# Designing a nanobody against phosphoribosylglycinamide formyltransferase

How does a binder grip a surface that is mostly polar? This site on bacterial phosphoribosylglycinamide formyltransferase offers a glycine-rich loop, helices bearing both kinds of charge, and only a few greasy side chains. Covering polar groups strips away their water, a cost that new contacts must repay.

Target sequence: MSKKIRLAVFVSGGGTNLQTIIDACAANEINAEVAFVLSSRKKAFAIERAKKAGINYAVYSPKKYNSSQEFSEAIMAELQKHNIDLVVLAGFMSILSPDFIKKYANRIMNTHPSLLPSFGGKGCYGIRVHQRVLEYGVKCTGATIMFINENVDTGPIILQEAIPVLNDDSAESLQQRVLKLEHNLYKKAIGLFADNRLKIEGRVVKILPKNEGDCNND

Starting nanobody: QVQLQESGGGLVQAGGSLRLSCAASEHTSGIIAMGWFRQAPGKEREFVAAIDWIFGFTYYADSVKGRFTISRDNAKRTQYLQMSSLKPEDTAVYYCAAATSDSNPSEPENLRYWGQGTQVTVSS

Modelled complex:
Amino acid sequence: MSKKIRLAVFVSGGGTNLQTIIDACAANEINAEVAFVLSSRKKAFAIERAKKAGINYAVYSPKKYNSSQEFSEAIMAELQKHNIDLVVLAGFMSILSPDFIKKYANRIMNTHPSLLPSFGGKGCYGIRVHQRVLEYGVKCTGATIMFINENVDTGPIILQEAIPVLNDDSAESLQQRVLKLEHNLYKKAIGLFADNRLKIEGRVVKILPKNEGDCNND
Amino acid sequence: QVQLQESGGGLVQAGGSLRLSCAASEHTSGIIAMGWFRQAPGKEREFVAAIDWIFGFTYYADSVKGRFTISRDNAKRTQYLQMSSLKPEDTAVYYCAAATSDSNPSEPENLRYWGQGTQVTVSS
Repeated sequence: MSKKIRLAVFVSGGGTNLQTIIDACAANEINAEVAFVLSSRKKAFAIERAKKAGINYAVYSPKKYNSSQEFSEAIMAELQKHNIDLVVLAGFMSILSPDFIKKYANRIMNTHPSLLPSFGGKGCYGIRVHQRVLEYGVKCTGATIMFINENVDTGPIILQEAIPVLNDDSAESLQQRVLKLEHNLYKKAIGLFADNRLKIEGRVVKILPKNEGDCNND
Repeated sequence: QVQLQESGGGLVQAGGSLRLSCAASEHTSGIIAMGWFRQAPGKEREFVAAIDWIFGFTYYADSVKGRFTISRDNAKRTQYLQMSSLKPEDTAVYYCAAATSDSNPSEPENLRYWGQGTQVTVSS
């Protein structure tokens, strides 16, 4: 097995995506380890997940900084201590500076609970995505995993999967079904990155074939 | 919408135990986490415990760690709060609550559904 990549997972909330990633790493489903958890909120439930798993964590509250640039500089200094290969945004609700994004270019992932470019951008977050899906009446929705560039929700798409909108869906039922899809796609995307199977060509991310002879399995 | 119904409250002597139950109605789709809050007379509603409905992960307020255990039975759409080593300061109305988003369930503003409450009284 190639060397595990080191993840920094950024959270602000309940952290079910963090839990999915922790479990996948522990089960060797992906060739990665969660080396650090960063929370923008002291009371984030995700912190308790990190504590129970014995994972290093810290709280960096944007309120304690004069700007997103100062906030991001503090985070960059912290990440340097942990030799981070990939930054994973998992319900992270704070703005990262252009300098942070440049430093970690092509090494920051996020998820969005729709089929981007549909239902993305300003005003489209959390339950509001699913409310707008239902209001518009689309028959398919889904989840998108993407790299982060300087423009929010516009980075190169890694994975995308559709699910049907059901006649009896509420915003809450749809959110739960999409969240489950997000969990599955995120661990797949991180796994592909860890296996060096993602090639970015402009806006297109190509998934490369598995290396022959990389496994001991016959 | 989801209806939550608490049961199991009552009067118990200090050092005793109670088990609270919270059953959700037939429409539980969208629930991500469930939990318990409590409110003593003249005090603010405070977080007690939560359980994530997806992974079964539990979290407790410091004041109840080691004495209270939250659990779930997905087939019955029910969560339970086993309370032991009860103290007079545990006396409160206990509320069952449910979250439908992956936000912090320890913050009452993040809970979408609430039960009517059940009284727990711990005598000295």

All structures and outcomes here are computed, and real binding may differ. Numbering is sequential along each chain, without an antibody scheme.

Each round swaps nanobody residues and compares the variant with the reference, the best design so far. Initially, that is the starting nanobody.

## Round 1

Q: Would glutamate in place of Asp102 let the nanobody outcompete the reference?

A: No, it is predicted to lose by a wide margin. Asp102, in CDR3, hydrogen-bonds to the target's backbone at Gly14, Gly15 and Thr16, and to the Thr16 side chain. With glutamate, no reliable pose emerges. The charge is unchanged, so the extra carbon probably overshoots a closely fitted loop.

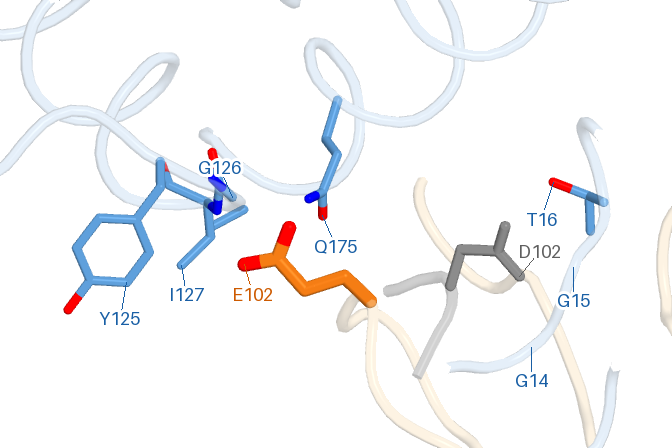
Glutamate at 102, overlaid on the earlier pose near Gly14, Gly15 and Thr16, with the old side chain gray, the new orange and the target's residues blue. The close-ups each come from a single predicted structure, whose polar contacts are dashed; the description keeps to bonds found in a majority of the models.

## Round 2

Q: Do histidines in place of Asp52 and Asn104 improve or worsen predicted binding?

A: They worsen it greatly. In the reference, Asp52 in CDR2 forms a salt bridge with the target's Arg49, while Asn104 in CDR3 hydrogen-bonds to the target's backbone at Ser12 and Phe45. The variant cannot be placed with confidence. Lost charge or added bulk could each be responsible.

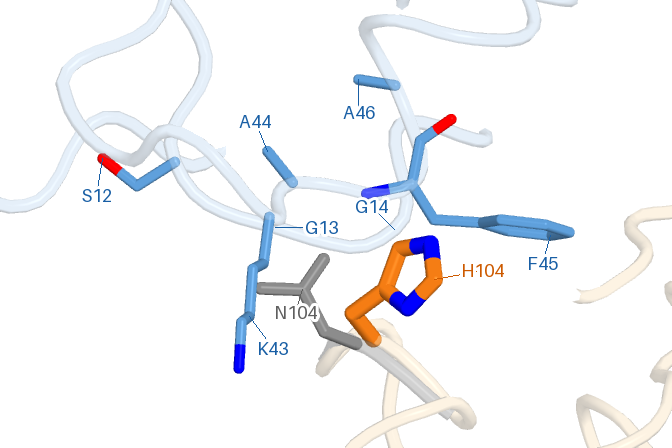
Histidine at 104, overlaid on the earlier pose near the target's Ser12, Gly13 and Phe45.

## Round 3

Q: In the model, does methionine in place of Thr58 tighten or loosen the complex?

A: It tightens it. Neither side chain at this CDR2 position keeps steady contact with the target, so the contacts leave the gain unexplained. Met58 joins the reference.

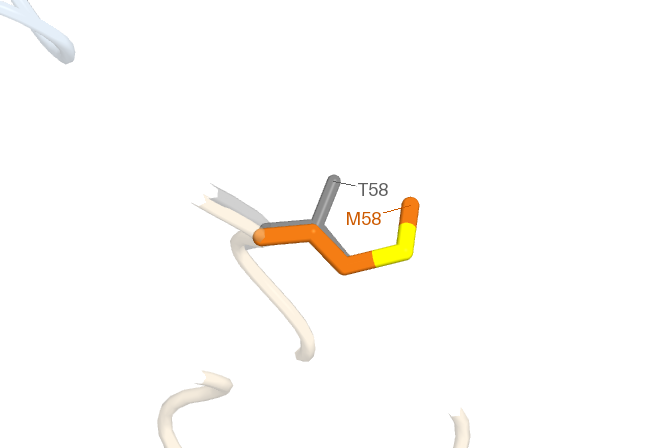
Methionine at 58, with no target residue close enough to draw.

## Round 4

Q: Would a variant with glycine in place of Ser103 and serine in place of Asn104 beat the reference?

A: No, it is expected to fall far behind. Position 103 only brushes the target's Gly13 and Gly14 either way. Ser104 keeps the hydrogen bond to the target's Phe45 backbone and adds one to that of Lys43, but packing on Gly13 goes. The binder's Ile32 also leaves the target's Gln176. Neither swap can be blamed alone.

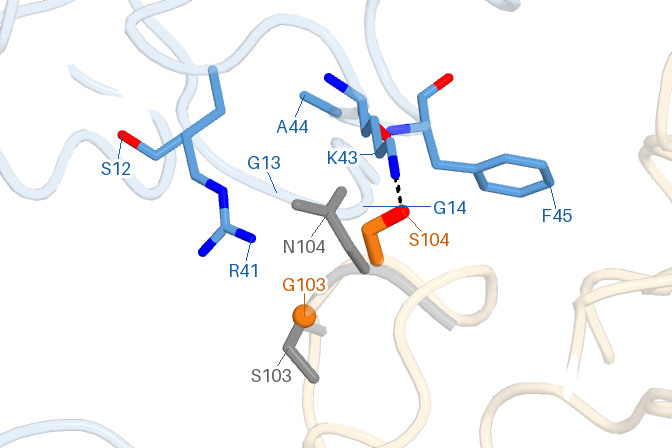
Gly103 and Ser104 beside the target's Gly13, Gly14, Lys43 and Phe45.

## Round 5

Q: Is predicted binding better or worse with alanine in place of Thr100?

A: Much worse. Thr100, in CDR3, rests against the target's Glu172, and the alanine variant finds no dependable pose. Threonine's branched side chain may both fill this spot and brace the loop.

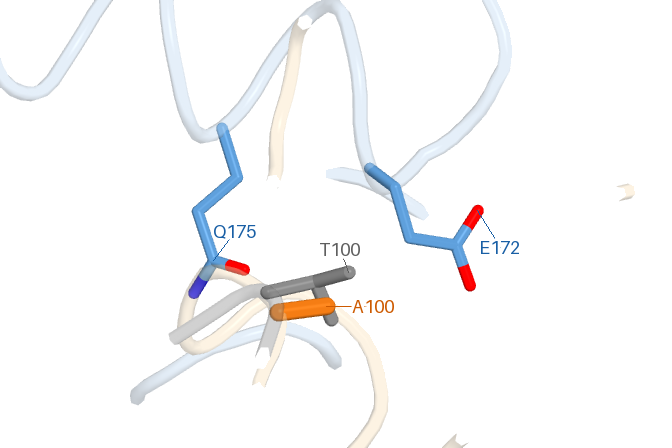
Alanine at 100, overlaid on the earlier pose near the target's Glu172 and Gln175.

## Round 6

Q: Do phenylalanine in place of Ser106 and lysine in place of Tyr113 tighten or loosen the modelled complex?

A: They loosen it sharply. Ser106 only grazes the target's Lys43, whereas Phe106 packs against its Phe45 and Glu48. Lys113 gives up tyrosine's light touch on the target's Glu172. The pose shifts, and despite some new contacts, the binder's Ile31 and Ile32 release the target's Gln176, while its Phe57 leaves Phe45. Added packing need not mean a better fit overall.

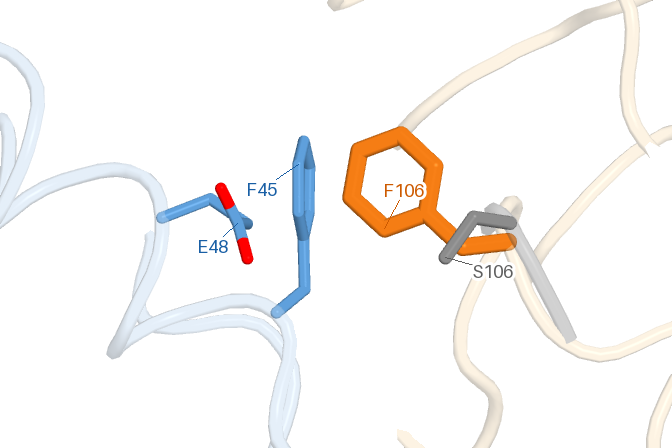
Phenylalanine at 106 beside the target's Phe45 and Glu48, with the old binder overlaid on the new pose.

## Round 7

Q: Would threonine in place of Ser103 outcompete the reference?

A: No, it plausibly loses, and heavily. Both residues skim the target's Gly13 and Gly14. Elsewhere, the binder's Tyr113 gains a hydrogen bond to the target's Glu172, but its Arg112 loses a salt bridge there, and its Ile32 leaves the target's Gln176. Perhaps even a small change at 103 alters how CDR3 sits.

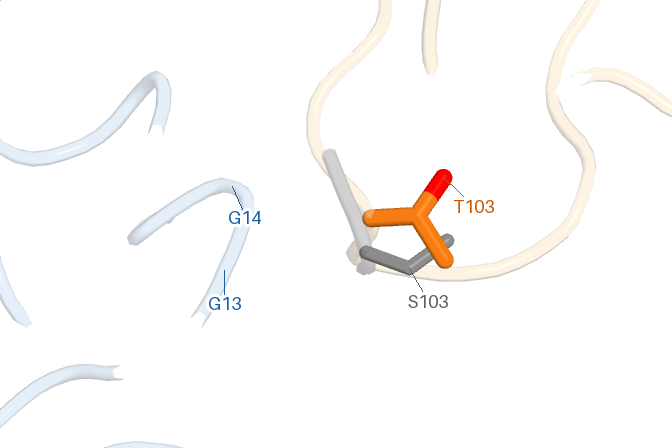
Threonine at 103 beside the target's Gly13 and Gly14.

## Round 8

Q: Does lysine in place of Tyr113, on its own, improve or worsen predicted binding?

A: It worsens it severely. A positive charge near the target's Glu172 sounds attractive, yet lysine makes no lasting contact. The binder also loses its Arg112 salt bridge and Ile32 packing, so tyrosine may support the neighbouring loops. This swap could suffice to explain round 6, leaving the effect of Phe106 unknown.

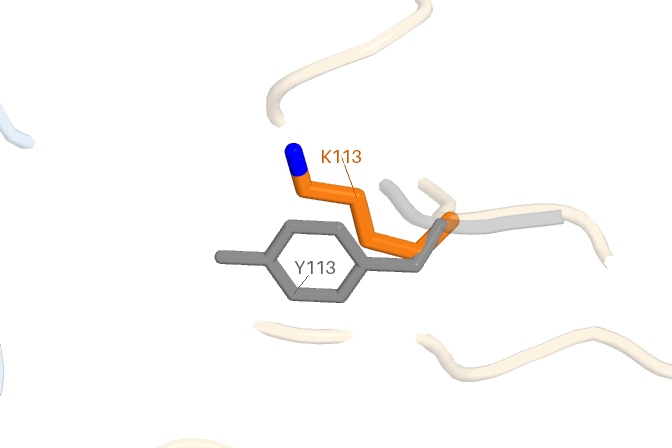
Lysine at 113, with the old binder overlaid on the new pose and no target residue close enough to draw.

## Round 9

Q: In the model, is the complex tighter or looser with tryptophan in place of Phe57?

A: Far looser. Phe57, in CDR2, nestles among the target's Phe45, Glu48, Arg49 and Lys52, whose ring and long carbon stems suit a nonpolar partner. Tryptophan yields no trustworthy pose, probably because its double ring does not fit this space.

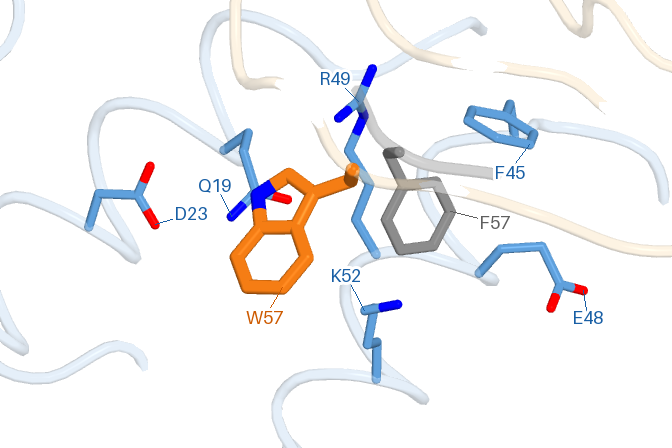
Tryptophan at 57 among the target's Phe45, Glu48, Arg49 and Lys52.

## Round 10

Q: Would methionine in place of Tyr59 outcompete the reference?

A: Yes, plausibly it would. Both side chains at this CDR2 position lie against the target's Phe45 and Glu48. The partners are unchanged, but flexible methionine may settle against them more comfortably than a rigid ring. Met59 is carried forward alongside Met58.

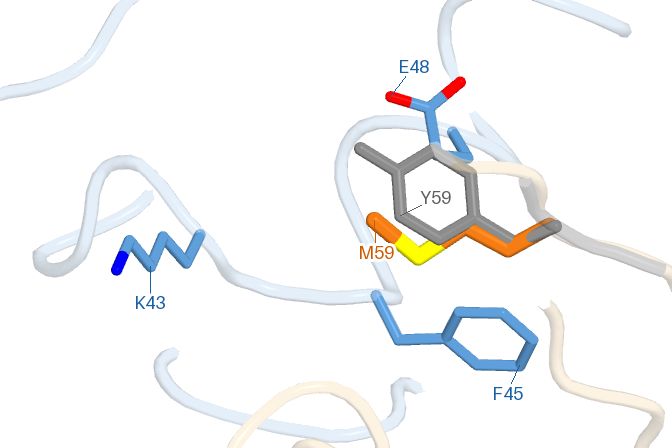
Methionine at 59 beside the target's Lys43, Phe45 and Glu48.

## Round 11

Q: Do tyrosine in place of Phe57 and methionine in place of Arg112 help or hurt predicted binding?

A: They hurt it. Tyr57 hydrogen-bonds to the target's Gln19 and retains Lys52, but stops packing on Phe45, Glu48 and Arg49. In CDR3, Met112 still touches the target's Glu172 but cannot form a salt bridge. Either trade could account for the loss.

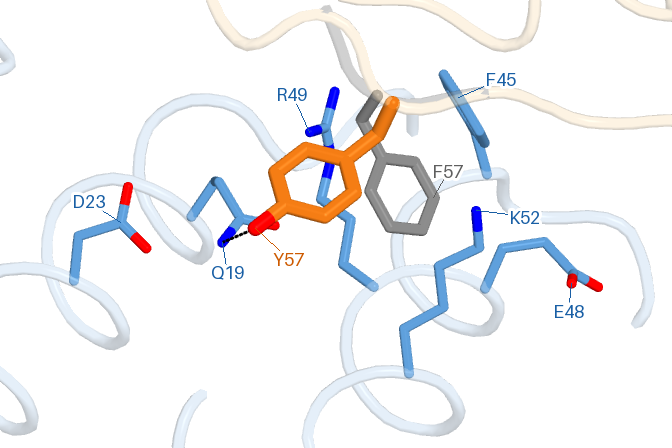
Tyrosine at 57 near the target's Gln19, Phe45 and Lys52.

## Round 12

Q: Does glutamate in place of Asp52 tighten or loosen the computed complex?

A: It loosens it. The salt bridge to the target's Arg49 survives, and the longer side chain also reaches its Thr16. In CDR1, Gly30 gains a backbone hydrogen bond to the target's Gln176, while Ser29 loses its bond to Ser170. The extra length seems to nudge the binder into a less favorable position.

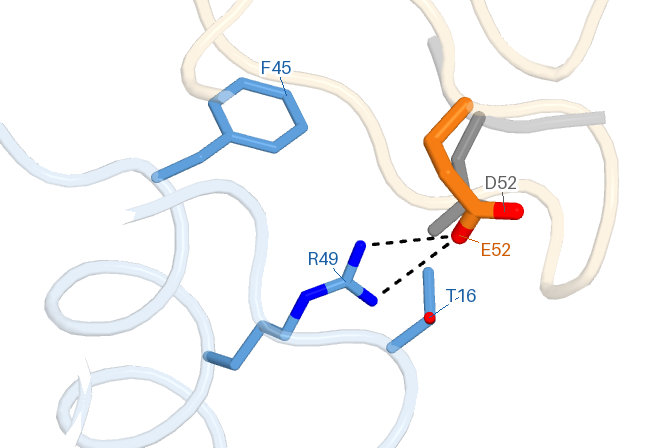
Glutamate at 52 beside the target's Thr16, Phe45 and Arg49.

## Round 13

Q: Would a variant with arginine in place of Gly30 win against the reference?

A: No, it is predicted to lose. Gly30 makes only glancing contact with the target's Glu172, Ser173 and Gln176. Arginine packs on Glu172, without a salt bridge, and its backbone bonds to Gln176, but the binder's Ser29 lets go of the target's Ser170. CDR1 may need glycine's small size or backbone freedom here.

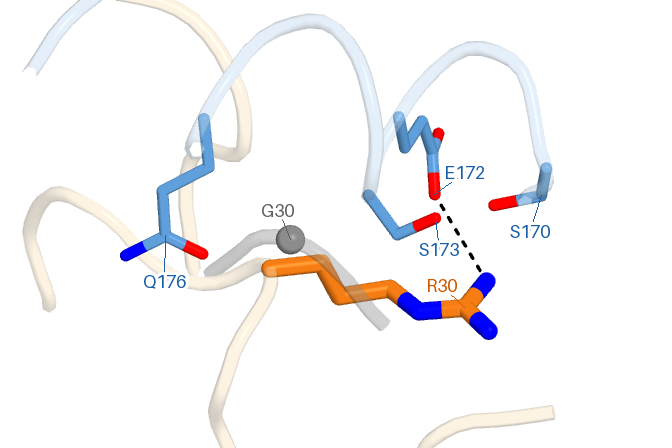
Arginine at 30 near the target's Ser170, Glu172, Ser173 and Gln176.

## Round 14

Q: Does tyrosine in place of Ser101 improve or worsen predicted binding?

A: It worsens it. Either residue at this CDR3 position scarcely reaches the target's Gln175. The ring gains no real packing, and the contacts do not explain the decline.

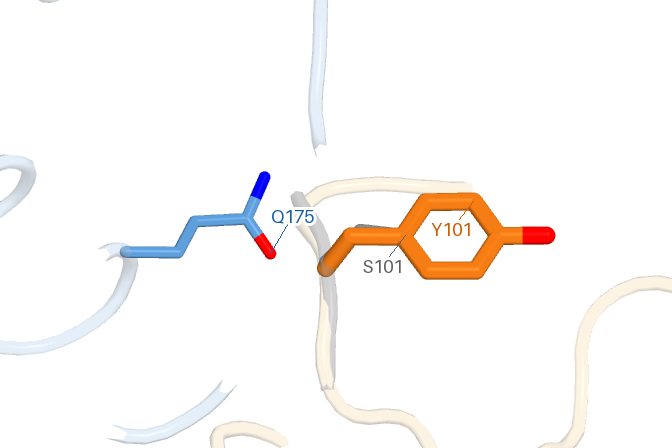
Tyrosine at 101 near the target's Gln175.

## Round 15

Q: In the model, do proline in place of Ser29 and glycine in place of Asn104 tighten or loosen the complex?

A: They tighten it. Pro29 gives up the hydrogen bond to the target's Ser170, and Gly104 drops those to its Ser12 and Phe45 backbone. Both now touch the target only lightly. Proline may stiffen CDR1, and glycine may ease a turn in CDR3, but their contributions cannot be separated. Both swaps are kept.

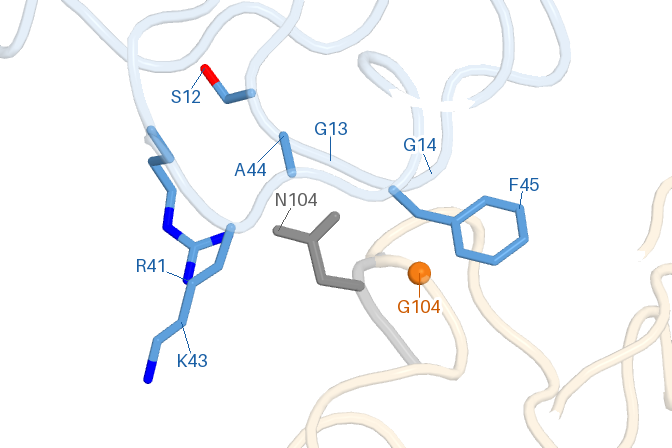
Glycine at 104 near the target's Gly13, Gly14 and Phe45.

## What this target wants

The best design overall carries Pro29, Met58, Met59 and Gly104. It has a confidently modelled interface and is predicted to bind far better than the starting nanobody.

Final nanobody: QVQLQESGGGLVQAGGSLRLSCAASEHTPGIIAMGWFRQAPGKEREFVAAIDWIFGFMMYADSVKGRFTISRDNAKRTQYLQMSSLKPEDTAVYYCAAATSDSGPSEPENLRYWGQGTQVTVSS

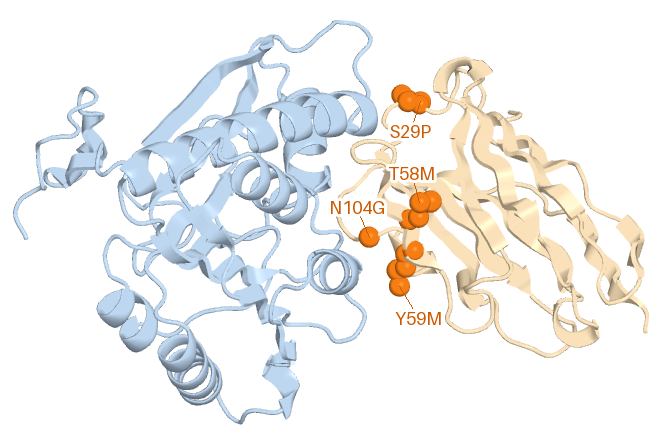
The whole final complex, with the target pale blue, the binder pale orange and the changed side chains as orange spheres.

The predictions favor short acids at binder positions 102 and 52, facing the target's loop from Gly14 to Thr16 and its Arg49, respectively. Nonpolar packing comes from the binder's Phe57, Met59 and Pro105 around the target's Phe45, and from its Phe55 against the target's Thr16, Gln19, Thr20 and His183.

The binder's Ile31 backbone and Ile32 side chain hold the target's Gln176, while its Thr100 and positively charged Arg112 engage Glu172. The binder's Glu107 pairs with the target's Arg41. Positions 31, 32, 55, 105 and 107 are never swapped, so their preferences remain untested.

The predictions discourage lengthening the acids at 52 and 102, enlarging Phe57, Gly30, Ser101 or Ser103, trimming Thr100, and putting lysine at 113. They favor preserving the fit of the main contacts over simply adding new ones.